The target is a bacterial thiamine-binding protein of the MTH1187 family.

Target sequence: MPMFQITIIPITGKTNIGVSDYIAEIIQFLKESKADYTLTPTATVVNCDTIEECFATMYKMHTLLFDRHNLPRIITNIMIDDRRDIKATPQDKIRDVEDKLI

Starting nanobody, numbered sequentially along the chain: QVQLVESGGGLVQAGGSLRLSCAASRSNITVFWLGWYRQAPGKQRELVADISKSGGAFYADSVKGRFTIARDNAKNTAYLQMNSLKPEDTAVYYCNALYFLEELRELWGQGTQVTVSS

In silico complex, binder last:
């Protein structure tokens, strides 16, 4: 099943504007949309049923703040992991690395 | 080519209700999100409500508790029930679909006027 890791960086053009309020808005959107997500300190990980759903979700996450606010710029970094030979979860990937620690 | 067929809208007194509907013209496509945006004169278009393929719904703060979105995946149709309407809800309401047909596409309806008189 495909997954992606996404970091959304809103550029407000102003100092003293808390970016965390904007990130909370995006996370609230994922929560209310019943997405399978995990928030980390630097990124959000989302599992999808298909690669098409990954791209649709990325689109909604990137555009949400533009649709709700007058922001001049958003920088978004994305990593996609589309493994089709086995069915693995983000937790399985973490466990696989942990099992190899000496 | 996919088109959105919109219905509903009109003039209603404050406190009244309206129901909008929006159907994609093809039933054999996957529509990931269906929803509504609205635009009042002199204002930016804003998201009102959106519903994912899995049935998860998102609402603008200004409409939470008053509006309800639902969808019928077999018909690629969304419904927006608008209750307790206020004059500030007056706008053109645009249906929006995010779907996949060989590539990810976004499609807008032609818009439906909703007017709420005080």
């Amino acid at each position: 099943m495909p997954m992606f890791q996404i970091t959304i960086i809103p550029i407000t053009g102003k100092t003293n504007i808390g970016v965390s309020d904007y990130i909370a808005e995006i996370i609230q959107f994922l929560k209310e949309s019943k997405a399978d997500y995990t928030l980390t300190p630097t990124a959000t990980v989302v599992n999808c049923d298909t690669i098409e759903e990954c791209f649709a979700t990325m689109y909604k996450m990137h555009t949400l703040l533009f649709d709700r606010h007058n922001l001049p710029r958003i920088i978004t970094n994305i990593m996609i992991d589309d493994r089709r030979d086995i069915k693995a979860t983000p937790q399985d990937k973490i466990r696989d690395v942990e099992d190899k620690l000496i | 080519q996919v088109q959105l067929v919109e219905s509903g809208g009109g003039l209603v007194q404050a406190g009244g209700s309206l129901r909008l509907s929006c159907a994609a013209s093809r039933s054999n496509i996957t529509v990931f999100w269906l929803g509504w945006y609205r635009q009042a004169p002199g204002k930016q278009r804003e998201l009102v409500a959106d519903i994912s393929k899995s049935g998860g719904a998102f609402y603008a703060d200004s409409v939470k508790g008053r509006f309800t979105i639902a969808r019928d995946n077999a018909k690629n149709t969304a419904y927006l029930q608008m209750n307790s309407l206020k004059p500030e809800d007056t706008a053109v309401y645009y249906c929006n679909a995010l779907y996949f047909l060989e590539e990810l596409r976004e499609l807008w309806g032609q818009g439906t006027q909703v007017t709420v008189s005080s």

All structures and binding outcomes here are computational predictions, and none has been measured.

The first variant changes the nanobody's Trp33 to Phe, Ser54 to Gly and Glu102 to Asn. Trp33 rests on target Phe29 and Lys60, Ser54 grazes target Ser33, and Glu102 has no stable partner. Predicted affinity is essentially unchanged, so the starting design stays. Phe33 keeps the old contacts and adds target Ala56, suggesting that a smaller ring suffices, while Gly54 and Asn102 make no lasting contact.

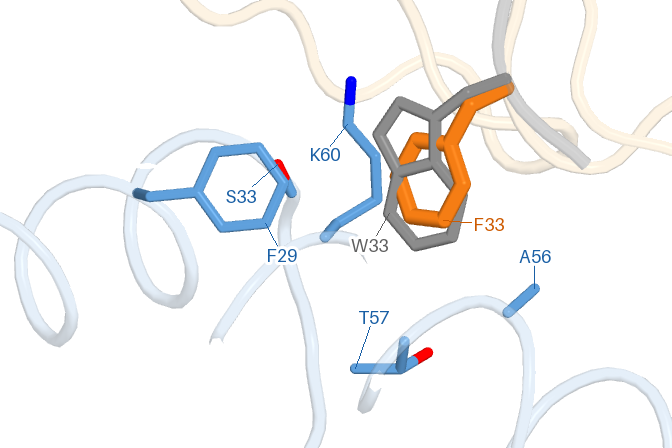
Trp33 to Phe beside target Phe29, Ala56 and Lys60, with the old side chain gray, the new one orange and target residues blue. Each close-up shows one of several predicted models, with close polar atoms joined by dashes; the text follows the consensus of the predictions, so the two can differ.

Three CDR2 mutations follow: Ser52 to Ile, Gly56 to Phe and Phe58 to Leu. Ser52 brushes target Ser33, Gly56 skims target residues 32 to 34, and Phe58 lies against target Phe29, Glu32, Leu64 and Arg68. The combination is expected to hurt. The nanobody cannot be placed reliably, perhaps because larger side chains crowd the loop.

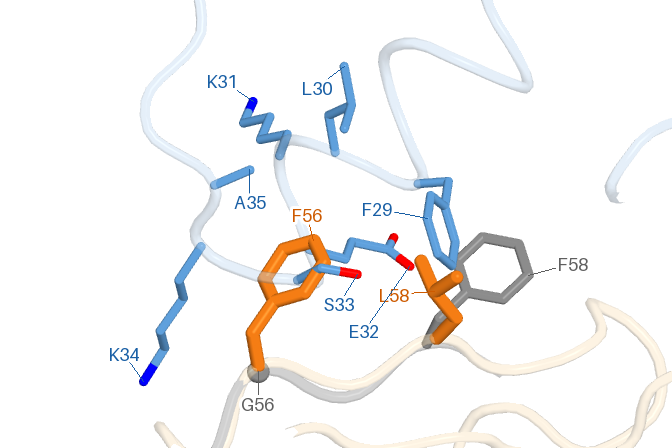
Phe58 to Leu and Gly56 to Phe, overlaid on the earlier pose near target Phe29 and Glu32.

Another variant combines Trp33 to Phe, Ala57 to Thr and Leu101 to Pro. Trp33 meets target Phe29 and Lys60, Ala57 lightly touches target Glu32 and Ser33, and Leu101 has no regular contact. Predicted affinity decreases, and the binding geometry becomes uncertain. Since Phe33 was tolerated earlier, suspicion falls on Thr57 or on proline constraining CDR3.

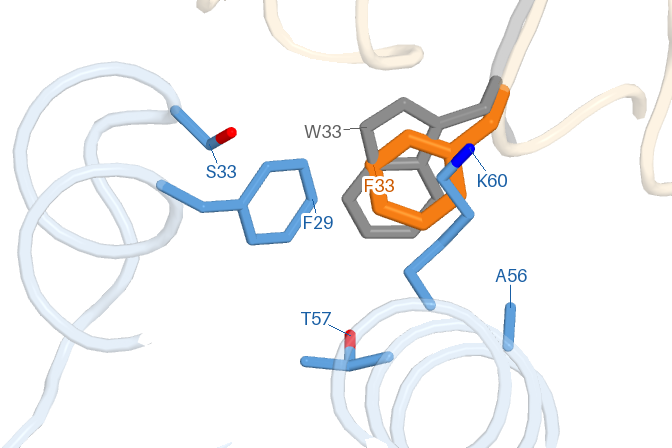
Trp33 to Phe near target Phe29, Thr57 and Lys60.

Next come Gly56 to Gln, Ala57 to Glu and Glu106 to Met. The first two positions sit at the edge of target Glu32 and Ser33, while Glu106 hydrogen-bonds to target Tyr59. This is expected to be a weaker binder, with no dependable placement. Methionine cannot replace that hydrogen bond well, and Glu57 may repel target Glu32, but the effects cannot be separated.

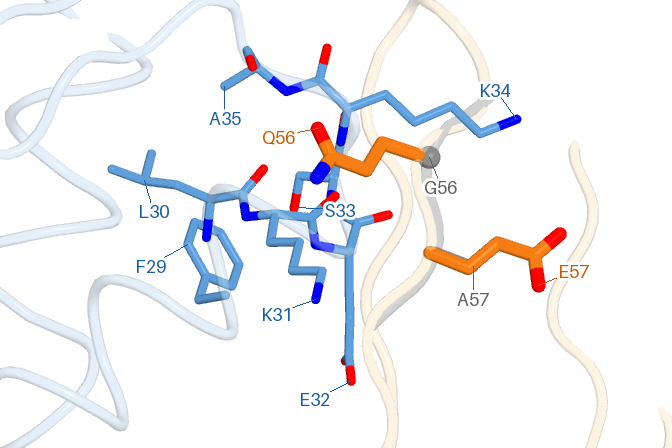
Gly56 to Gln and Ala57 to Glu, overlaid on the earlier pose near target Glu32, Ser33 and Lys34.

Ser52 to Gly, Gly56 to Ile and Phe58 to Asn alter two light contacts around target Ser33 and the ring lying on target Phe29 and Leu64. Predicted affinity falls. No clear binding mode emerges, and one possibility is that branched isoleucine fits poorly where glycine was.

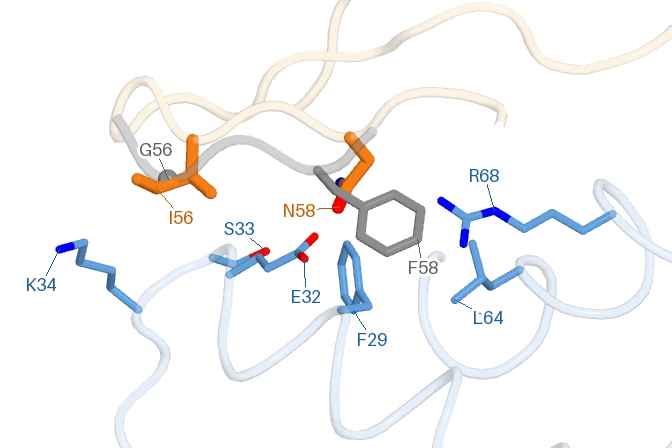
Phe58 to Asn and Gly56 to Ile near target Phe29, Glu32 and Ser33.

Gly56 to Tyr, Ala57 to Lys and Phe58 to Asp rewrite the stretch facing target Phe29, Glu32 and Ser33. These mutations are expected to hurt, and they leave the pose unresolved. Lysine could in principle pair with target Glu32, but added bulk or the acidic Asp58 may outweigh any benefit.

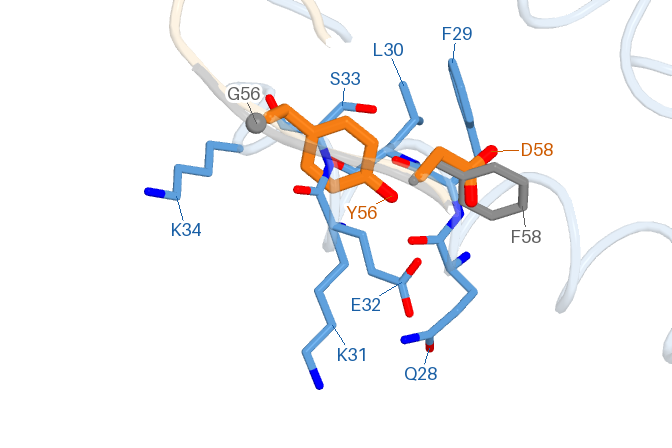
Gly56 to Tyr and Phe58 to Asp, overlaid on the earlier pose near target Phe29 and Glu32.

Phe32 to Val changes a CDR1 ring that covers target Glu52, Glu53 and Ala56. The variant is expected to be a weaker binder. Its contacts cannot be trusted, but valine is probably too short to cover the alanine and the nonpolar stems of the glutamates.

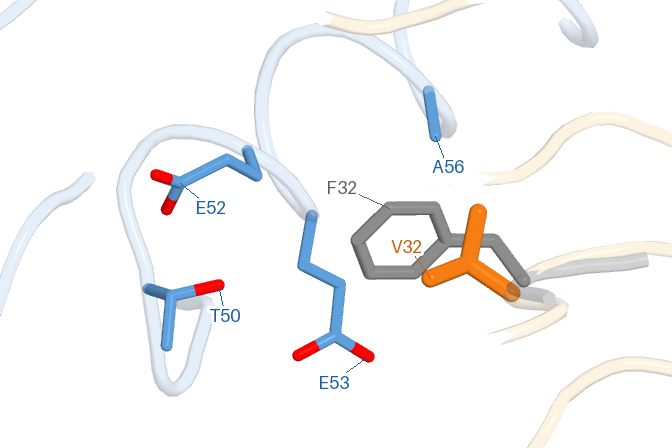
Phe32 to Val, overlaid on the earlier pose near target Glu52, Glu53 and Ala56.

Gly56 to Pro acts alone on the residue skimming target Glu32, Ser33 and Lys34. Predicted affinity decreases, with no convincing complex. Glycine can adopt backbone angles that proline cannot, so loop shape may matter more here than direct contact.

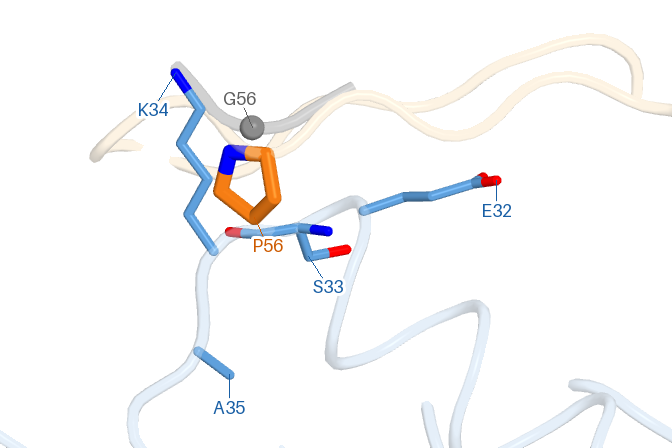
Gly56 to Pro, overlaid on the earlier pose near target Glu32, Ser33 and Lys34.

The next variant carries Trp33 to Phe, Ser54 to Tyr and Phe100 to Tyr. The old residues respectively rest on target Phe29 and Lys60, graze target Ser33, and lean on target Glu52. Predicted affinity increases, making this the best design so far. Phe33 again adds target Ala56, Tyr100 stays on target Glu52, and Tyr54 hydrogen-bonds to target Asp49 and Glu53. The nanobody's Lys53 also gains a salt bridge to target Glu53, though its Leu104 leaves target Tyr59. Better pairing with this acidic patch is a plausible reason, but no mutation is isolated.

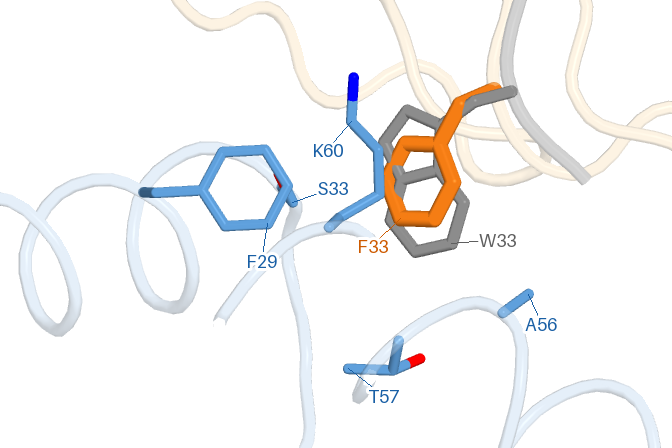
Trp33 to Phe among target Phe29, Ala56, Thr57 and Lys60.

On this new background come Ile29 to Pro, Lys53 to Leu and Glu106 to Pro. Ile29 has no steady partner, Lys53 pairs with target Glu53, and Glu106 hydrogen-bonds to target Tyr59. The set is expected to hurt, and the docking becomes unreliable. Neither polar interaction can survive these replacements, and the prolines may also distort the loops.

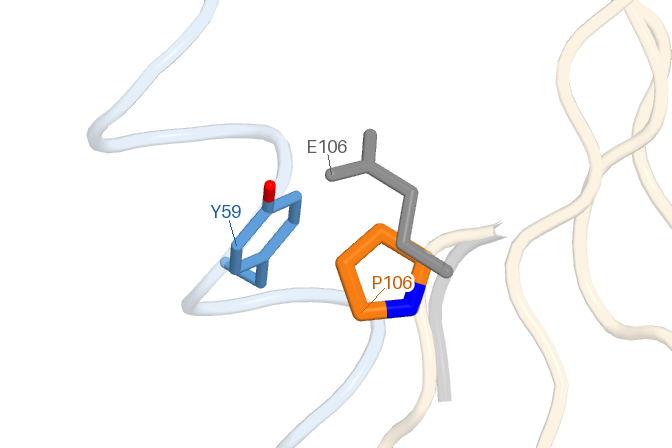
Glu106 to Pro beside target Tyr59.

Gly56 to Asp puts a charge at the position bordering target Glu32, Ser33 and Lys34. Predicted affinity drops sharply, and the nanobody has no well-defined placement. Repulsion from target Glu32 may contribute, but uncharged replacements also fared poorly, suggesting a need for glycine's small size or flexibility.

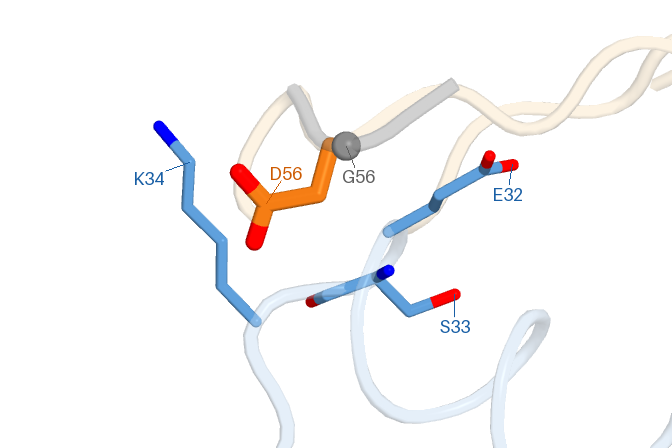
Gly56 to Asp near target Glu32, Ser33 and Lys34.

Phe58 to Thr shrinks a side chain that now touches target Gln28, Phe29, Glu32, Leu64 and Arg68. This variant is expected to be a much stronger binder and becomes the best design so far. Thr58 keeps only target Phe29 and Glu32, while the nanobody's Phe33 gains target Thr57 and its Tyr54 gains target Lys34. Nanobody Ala57 loses a backbone hydrogen bond to target Glu32, and nanobody Asp61 loses its salt bridge to target Arg68. Removing the ring may let the surfaces settle together better, although the contacts alone do not explain so large a gain.

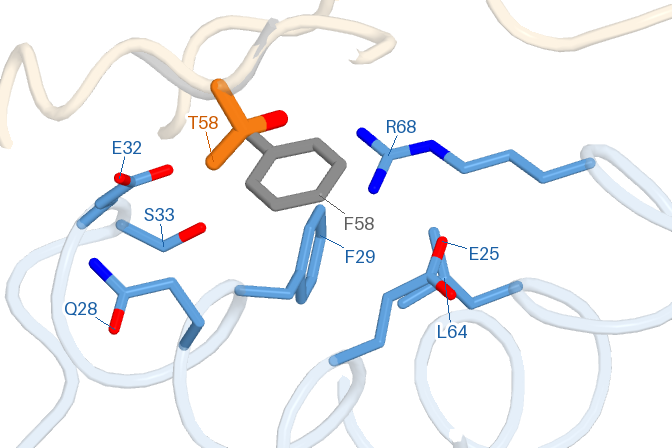
Phe58 to Thr near target Phe29, Glu32, Leu64 and Arg68.

Thr30 to Ile, Val31 to Ile and Tyr99 to Ile all change residues without stable target contacts. Together they are expected to help, and the variant takes over as the best design so far. The isoleucines do not engage the target either, but nanobody Leu47 now meets target Asp67, and nanobody Asp50 meets target Phe29. The effect is presumably indirect, perhaps through loop shape.

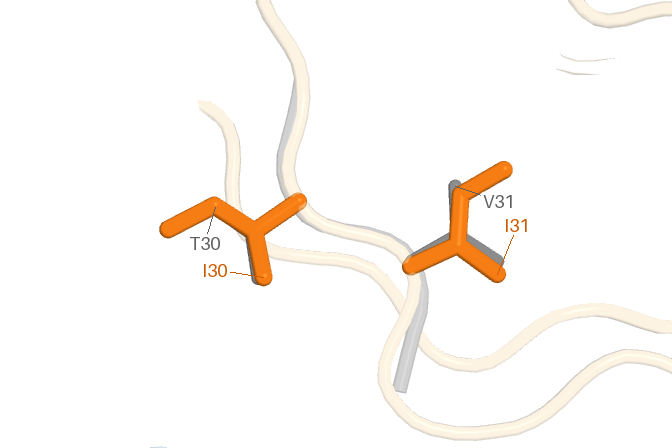
Thr30 to Ile and Val31 to Ile, with no target residue close enough to draw.

Lys53 to Leu, Tyr54 to Ser and Thr58 to Phe are then tried together. Lys53 forms salt bridges with target Asp49 and Glu53, Tyr54 rests on target Lys34 and hydrogen-bonds to target Glu53, and Thr58 touches target Phe29 and Glu32. Predicted affinity decreases greatly, leaving no credible pose. The variant probably pays both for abandoning the acidic patch and for restoring the bulky ring.

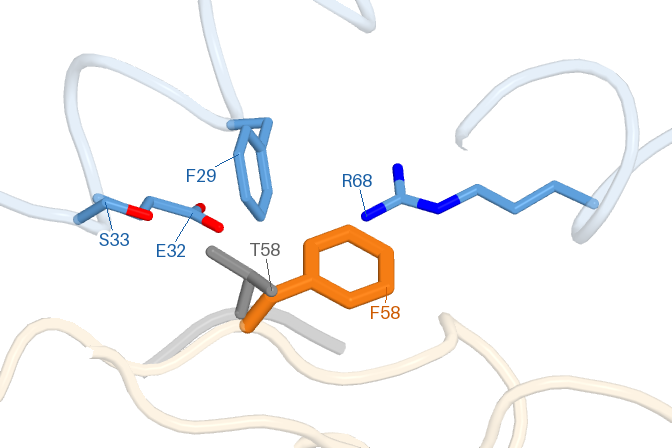
Thr58 to Phe near target Phe29, Glu32 and Arg68.

Phe33 to Trp restores the original residue where phenylalanine touches target Phe29, Ala56, Thr57 and Lys60. This reversal is expected to hurt. Tryptophan picks up target Ser33 but loses target Ala56 and Thr57, and the recent contacts of nanobody Leu47 and Asp50 disappear. On this background, the smaller ring seems to seat better between the target's helices.

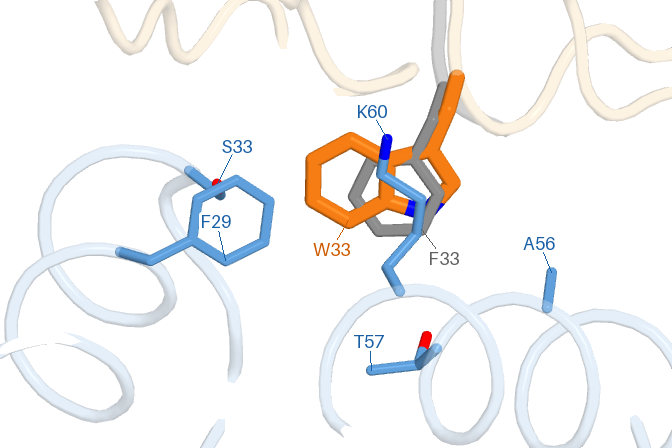
Phe33 to Trp among target Phe29, Ser33, Ala56, Thr57 and Lys60.

Phe32 to Lys, Phe33 to Ser and Tyr54 to Arg replace the two rings flanking target Ala56 and the tyrosine bonded to target Glu53. The result is expected to be a far weaker binder, and its orientation is uncertain. Positive charges might suit the nearby acids, but they apparently cannot make up for the lost aromatic surface.

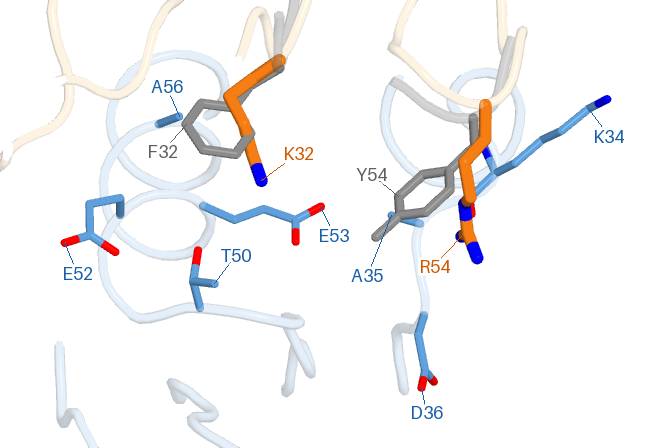
Tyr54 to Arg and Phe32 to Lys, overlaid on the earlier pose near target Lys34, Glu52 and Glu53.

Phe32 to Leu, Gly56 to Pro and Tyr100 to Ile change both rings on target Glu52 and the glycine beside target Ser33. Predicted affinity falls steeply, with no trustworthy arrangement of the complex. Pro56 was already unfavorable alone, so the cost of losing the rings is unclear.

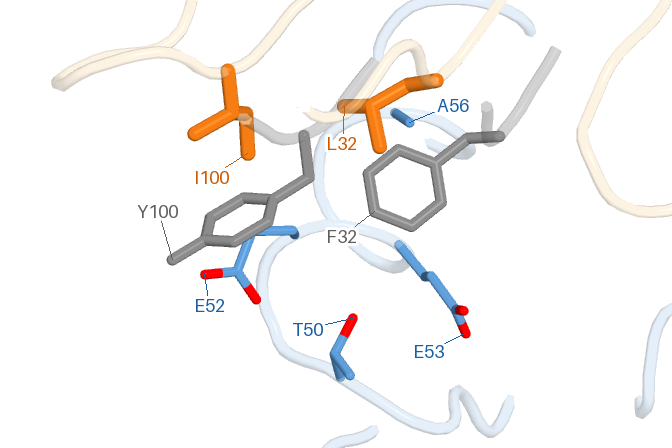
Phe32 to Leu and Tyr100 to Ile near target Glu52, Glu53 and Ala56.

The best design overall carries Thr30 to Ile, Val31 to Ile, Trp33 to Phe, Ser54 to Tyr, Phe58 to Thr, Tyr99 to Ile and Phe100 to Tyr. Its interface is confidently modelled, and its predicted affinity is far above that of the start.

Final nanobody: QVQLVESGGGLVQAGGSLRLSCAASRSNIIIFFLGWYRQAPGKQRELVADISKYGGATYADSVKGRFTIARDNAKNTAYLQMNSLKPEDTAVYYCNALIYLEELRELWGQGTQVTVSS

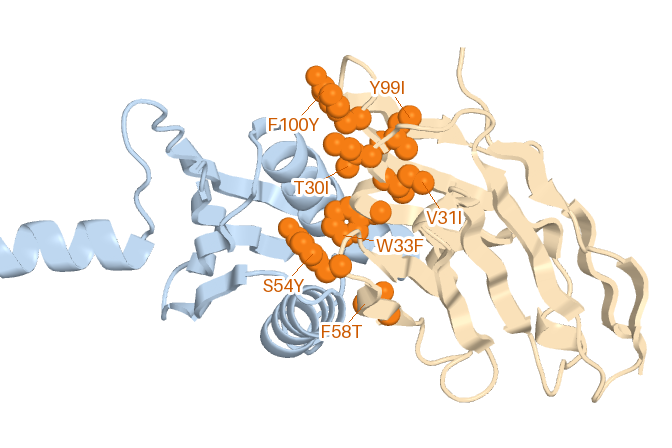
The whole final complex, with the target pale blue, the nanobody pale orange and side chains that differ from the start as orange spheres.

For this target, the predictions favor phenylalanines at nanobody positions 32 and 33, covering the helical surface around target Ala56 and Phe29. They favor a compact threonine over phenylalanine at 58, and glycine at 56. With support only from combined mutations, they also favor Lys53 and Tyr54 facing target Asp49 and Glu53, a ring at 100 on target Glu52, Glu106 bonded to target Tyr59, and isoleucines at 30, 31 and 99.

The modelled interface also rests on nanobody Leu98 and Leu104 near target Ala56, nanobody Asp50 paired with target Lys60, and nanobody Tyr37 and Leu47 on target Asp67, though none of these was mutated. The changes to avoid, according to the predictions, are replacing Gly56, shrinking Phe32, returning to larger rings at 33 or 58, and stripping away the polar partners of the target's acidic patch.